An isoleucine flanked by two glycines marks a loop on the target, the lactose/cellobiose-specific IIB subunit of a PTS system from Eubacteriales. The binder is a nanobody, numbered sequentially along its chain.

Target sequence: MKRIVVACGSGIATSGLVANKINNLLEERGMVGKARADSIDIKSIDLEIGTADIFVSITPTFDLSNVRIPTFSGIPFLTGIGEEEIMDQFVGLL

Starting nanobody: EVQLVESGGGLVQPGGSLRLSCAASGGTDSDYTLGWFRQAPGKEREFVAAISIRKGRPAYADSVKGRFTISADNSKNTAYLQMNSLKPEDTAVYYCAKIDKRGREDWGQGTLVTVSS

Every structure and binding outcome here comes from computation rather than experiment. Each variant is compared with the parent sequence, the best design so far, and its substitutions are dropped unless it becomes the parent.

## Variant 1

Can A50N, I51T and A59Y in CDR2 be regarded as beneficial for engaging the target?

Result: No, they are predicted to be detrimental. The parent's two alanines rest against target T79, and larger side chains may crowd it, though the variant cannot be placed reliably.

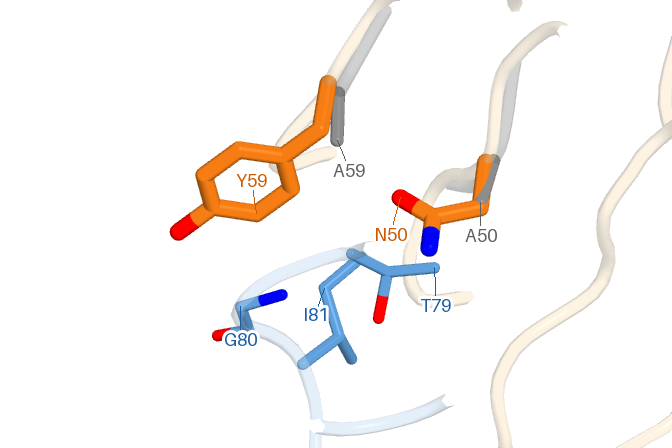
A59Y and A50N overlaid on the parent's pose near target T79 and I81, with old side chains gray, new ones orange and target residues blue. Dashes in these pictures mark polar contacts in a single prediction; the text counts only contacts that most of the models share.

## Variant 2

Is binding preserved with K101R and R102Q in CDR3?

Result: Preserved and improved, the prediction says, making this the parent sequence. Lysine only lay against target E85, whereas arginine forms a salt bridge with it and reaches I81, plausibly through its broader charged tip. Q102 stays peripheral, and binder T33 gains a hydrogen bond to target T79.

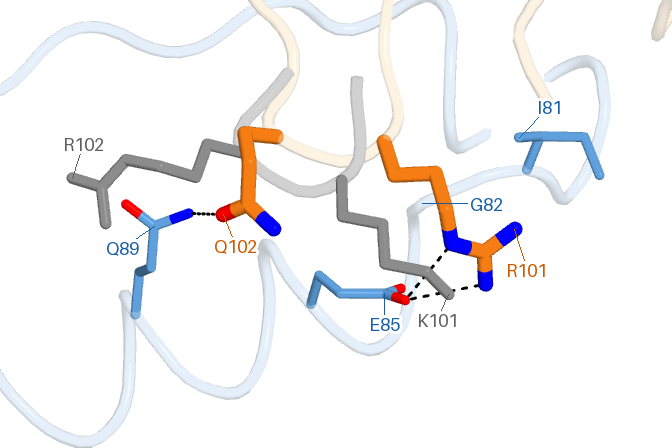
K101R and R102Q near target I81 and E85.

## Variant 3

Do Y32N in CDR1 and Q102E and G103I in CDR3 give a tighter or looser binder?

Result: Far looser by prediction, with no dependable pose. All three original residues merely graze the target. Repulsion between the new glutamate and target E85, or lost glycine flexibility, may contribute.

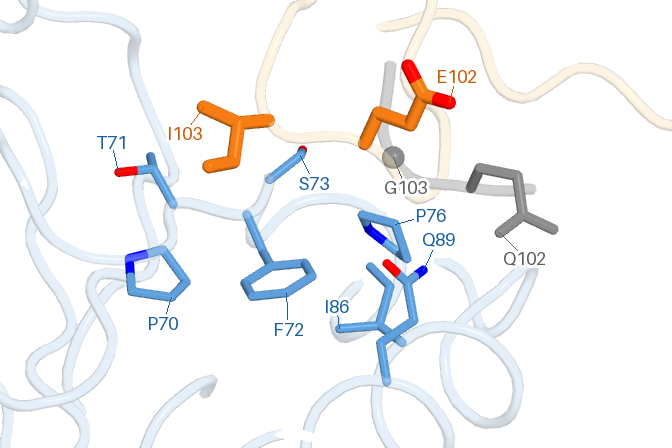
G103I and Q102E overlaid on the parent's pose near target P76 and I86.

## Variant 4

Would R57T in CDR2 and I99V in CDR3 hurt how the binder sticks?

Result: No, they are expected to help, and the parent sequence adopts both. The smaller valine keeps isoleucine's hydrophobic contacts with target I75 and P76, while position 57 remains marginal. The contacts do not explain the gain.

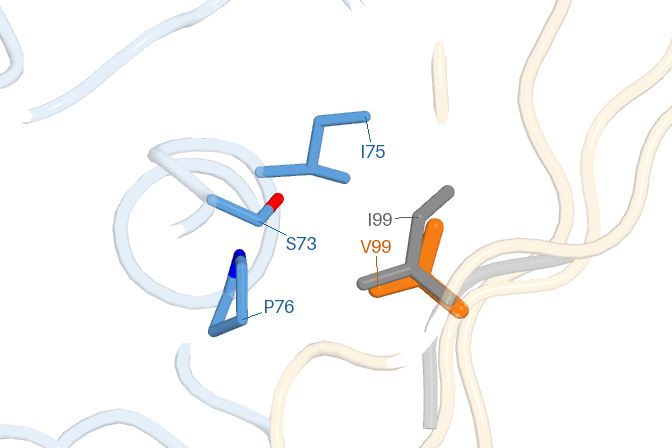
I99V near target I75 and P76.

## Variant 5

Is a variant with I51T in CDR2 and V99H and E105Y in CDR3 worth synthesizing for tighter binding?

Result: No, it is predicted to bind worse. Both rings touch target I75 and hydrogen-bond to S73, a bond previously made by E105. Their bulk may shift the binder, whose framework E44 loses contact with target G9.

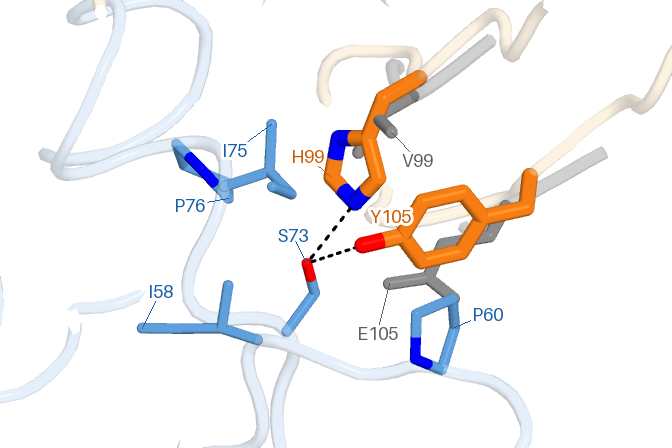
E105Y and V99H near target S73 and I75.

## Variant 6

What consequence do T33S in CDR1 and Q102R in CDR3 have for binding?

Result: Modelled binding becomes weaker. Serine keeps the hydrogen bond to target T79 but lacks threonine's methyl group, and arginine gives up glutamine's contact with target E85. Either could matter.

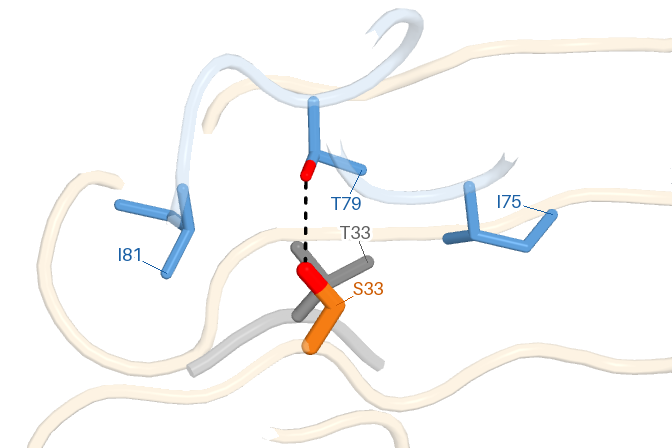
T33S near target T79.

## Variant 7

Are Y32F in CDR1 and I51T and S52T in CDR2 beneficial?

Result: No, they are computed to be detrimental. T52 meets target I81 as serine did, F32 still skims it, and position 51 loses a faint contact with T79. These small differences leave the decline unexplained.

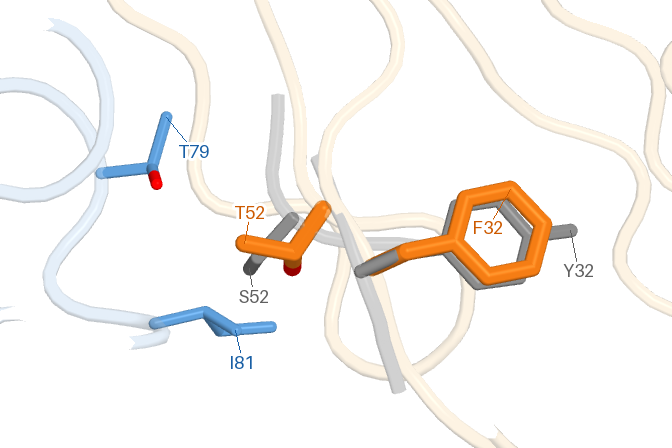
S52T and Y32F near target T79 and I81.

## Variant 8

Is binding preserved with T33D in CDR1 and A59Y in CDR2?

Result: No, predicted binding is greatly reduced, and the pose is uncertain. T33 hydrogen-bonds to target T79 amid nonpolar surface, where burying a charge could be costly. Tyrosine may also be too large for alanine's place against target L78.

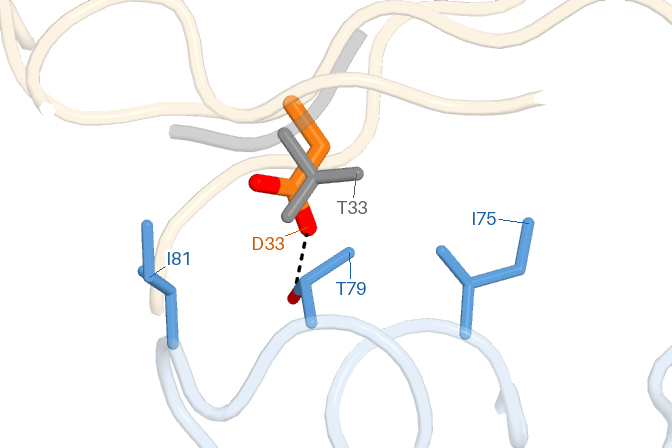
T33D near target I75, T79 and I81.

## Variant 9

Do S52G, K55R and P58A in CDR2 make the binder tighter or looser?

Result: Tighter, as modelled, so this becomes the parent sequence. Glycine only brushes target I81, where serine made firm contact, and positions 55 and 58 make no lasting contact before or after. A change in loop shape could explain the gain.

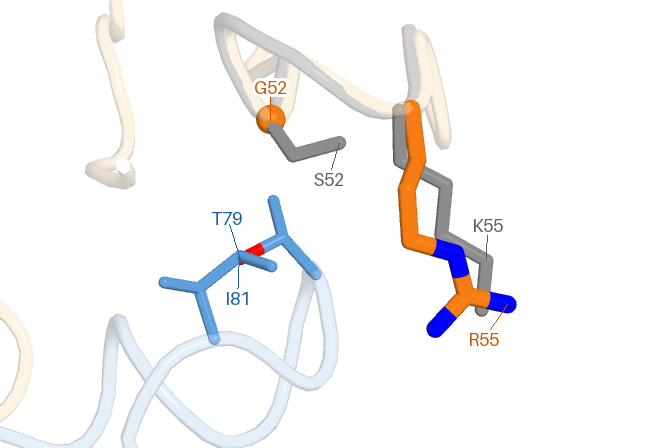
S52G and K55R near target T79 and I81.

## Variant 10

Would T33Y in CDR1 and E105Y in CDR3 hurt binding?

Result: Yes, they are predicted to hurt badly, leaving no trustworthy pose. T33 and E105 hydrogen-bond to target T79 and S73, respectively. Y105 could be placed in variant 5, so suspicion falls on a ring overfilling position 33.

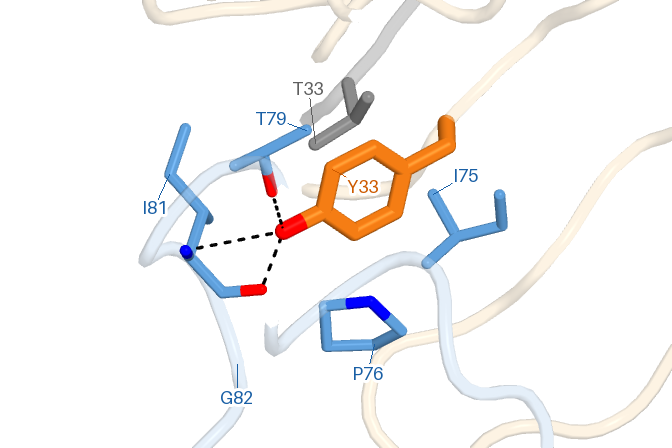
T33Y near target I75, T79 and I81.

## Variant 11

Is D31T in CDR1, with I51K in CDR2 and E105K in CDR3, worth making?

Result: No, the model expects worse binding. Positions 31 and 51 keep their contacts, and lysine 105 still hydrogen-bonds to target S73 but fits less closely. Binder E44 and R45 lose contacts with target T61, suggesting a shifted pose.

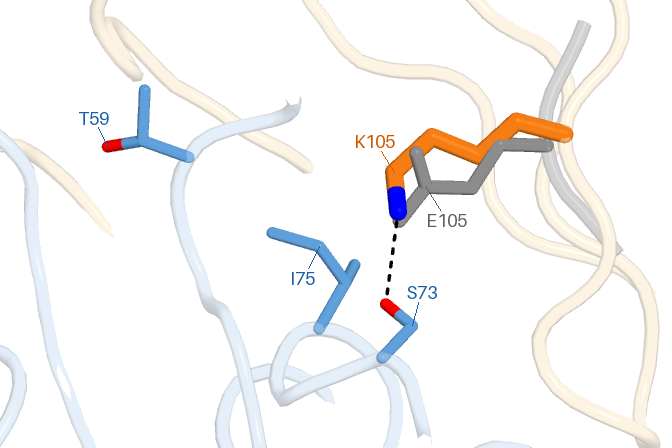
E105K near target S73.

## Variant 12

What do T33N in CDR1 and G52S and A59S in CDR2 do to binding?

Result: Predicted binding becomes weaker. Asparagine keeps threonine's contacts and adds a hydrogen bond to the backbone of target I81. S52 regains contact with I81, and S59 stays against L78. Burying more polar groups may cost more than these contacts return.

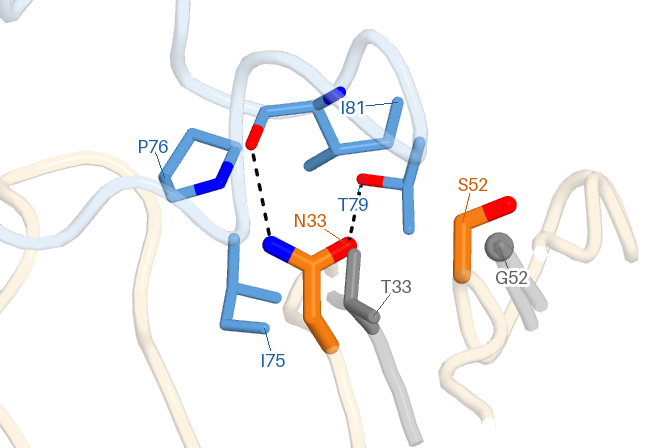
T33N and G52S near target T79 and I81.

## Variant 13

Can D31R and T33Y in CDR1 be considered beneficial?

Result: No, they are predicted to be highly detrimental, and placement is unreliable. In the parent, D31 lies against target I81 and T33 against I75 and T79. Tyrosine again seems too bulky, although the charge reversal at 31 may contribute.

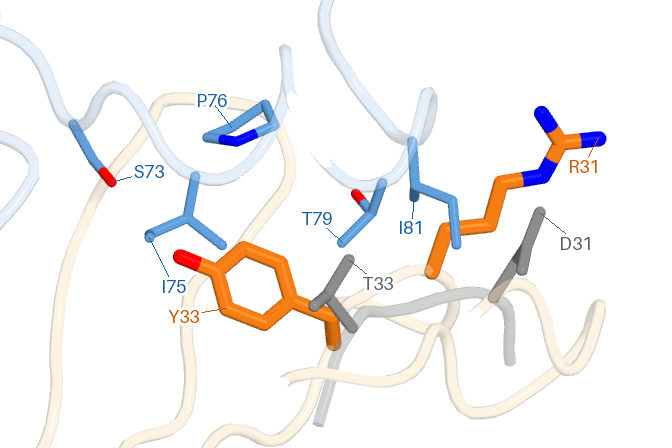
T33Y and D31R near target I75, T79 and I81.

## Variant 14

Does binding survive A50E in CDR2 and R101V in CDR3?

Result: No, computed binding falls sharply, with no credible pose. Valine cannot form arginine's salt bridge to target E85, and glutamate brings bulk and charge where alanine just grazed T79.

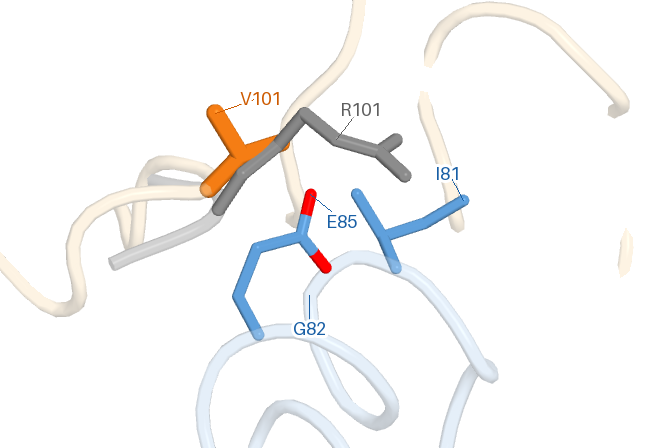
R101V overlaid on the parent's pose near target I81 and E85.

## Variant 15

Is a binder with D31E in CDR1, A59V in CDR2 and G103Y in CDR3 tighter or looser?

Result: Looser, by prediction. E31 and V59 retain contacts with target I81 and L78. Tyrosine reaches target F72 and I86, unlike glycine, but may displace CDR3, since binder R101 sits less snugly against target E85.

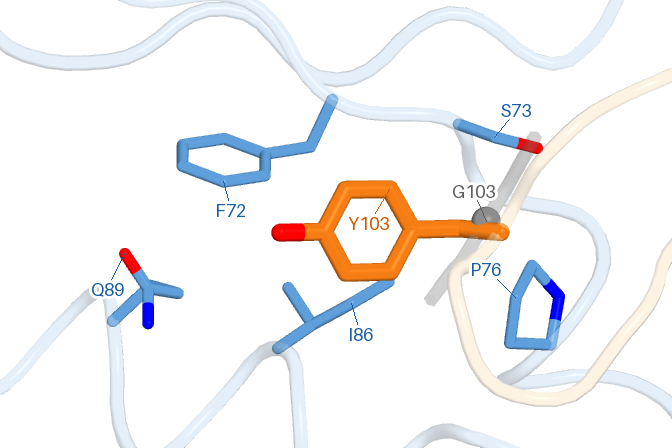
G103Y near target F72 and I86.

## Variant 16

Would I51L in CDR2 and E105R in CDR3 harm binding?

Result: Yes, severe harm is predicted, and the pose is in doubt. Position 51 hardly meets the target, so the likelier cause is a long, positive arginine replacing the glutamate bonded to target S73.

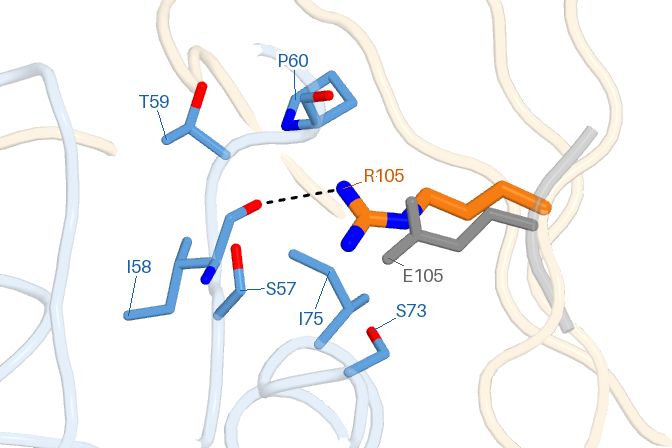
E105R near target S73 and I75.

## Variant 17

Do A50L and T57D in CDR2, with G103L in CDR3, merit synthesis?

Result: No, expected binding is much worse. L50 gains contacts with target I75 and L78, and L103 with P76, G82 and I86, while D57 stays marginal. The leucines may act as wedges, since binder E44 and E46 lose hydrogen bonds to target T61 and S10.

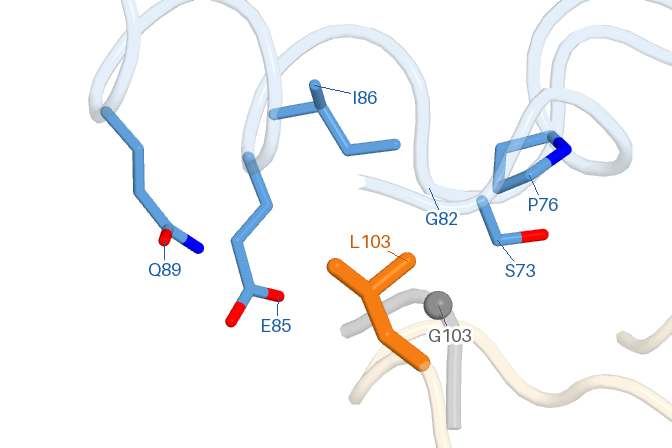
G103L near target P76, G82 and I86.

## Variant 18

What consequence do I53V and A59T in CDR2 and D100N in CDR3 have?

Result: Predicted binding becomes stronger, and this becomes the parent sequence. Threonine keeps alanine's contact with target L78 and adds a hydrogen bond to its backbone. That is a plausible cause, though not an isolated one, as position 53 stays off the target and 100 only skims it.

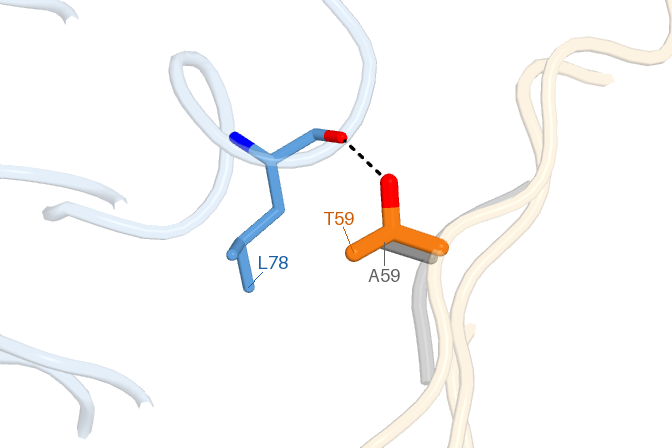
A59T beside target L78.

## Variant 19

Are T59I in CDR2 and V99S in CDR3 beneficial?

Result: No, they are modelled as detrimental. Isoleucine still touches target L78 but has no hydroxyl to bond with its backbone. The smaller, polar serine keeps target I75 but loses P76, and binder E44 loses its hydrogen bonds to target T61.

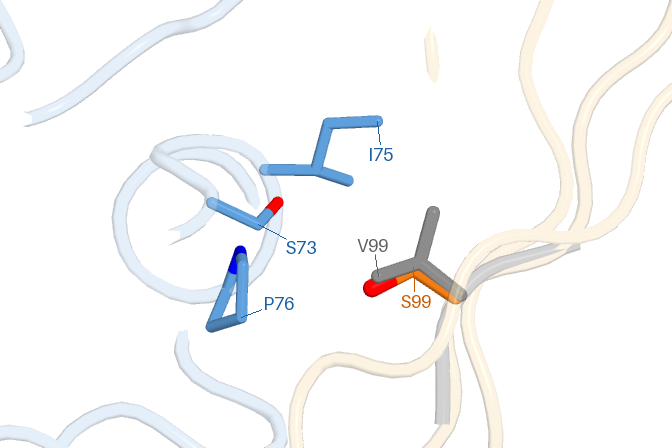
V99S near target I75 and P76.

## What this target wants

Variant 18 is the best design overall, with a confidently modelled interface and far better predicted binding than the start.

Final nanobody: EVQLVESGGGLVQPGGSLRLSCAASGGTDSDYTLGWFRQAPGKEREFVAAIGVRRGTATYADSVKGRFTISADNSKNTAYLQMNSLKPEDTAVYYCAKVNRQGREDWGQGTLVTVSS

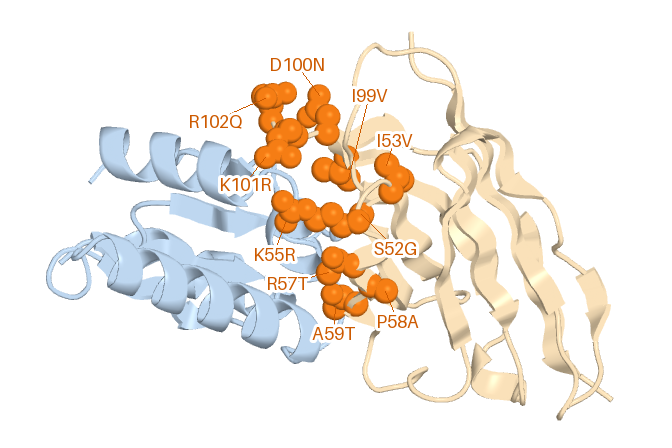
The final complex, with the target pale blue, the binder pale orange and side chains that differ from the start as orange spheres.

Because substitutions always come in groups, preferences at single positions are inferences. The predictions favor compact side chains along the target's largely nonpolar stretch from I75 to I81: threonine at binder 33 bonding to T79, threonine at binder 59 bonding to the L78 backbone, and valine at 99 against I75 and P76. Beside this patch, they favor arginine at 101 paired with target E85 and glutamate at 105 bonded to target S73.

The framework carries much of the remaining interface. Binder F37 and F47 supply aromatic surface for target I75 and L78, while binder E44 and R45 hydrogen-bond to the target loop from T59 to F62.

The predictions disfavor rings or charge at binder 33, tyrosine at 59, positive charge at 105, and anything larger than alanine at 50 or glycine at 103. Extra contacts offer no assurance of better predicted binding, especially when they come at the expense of existing framework hydrogen bonds.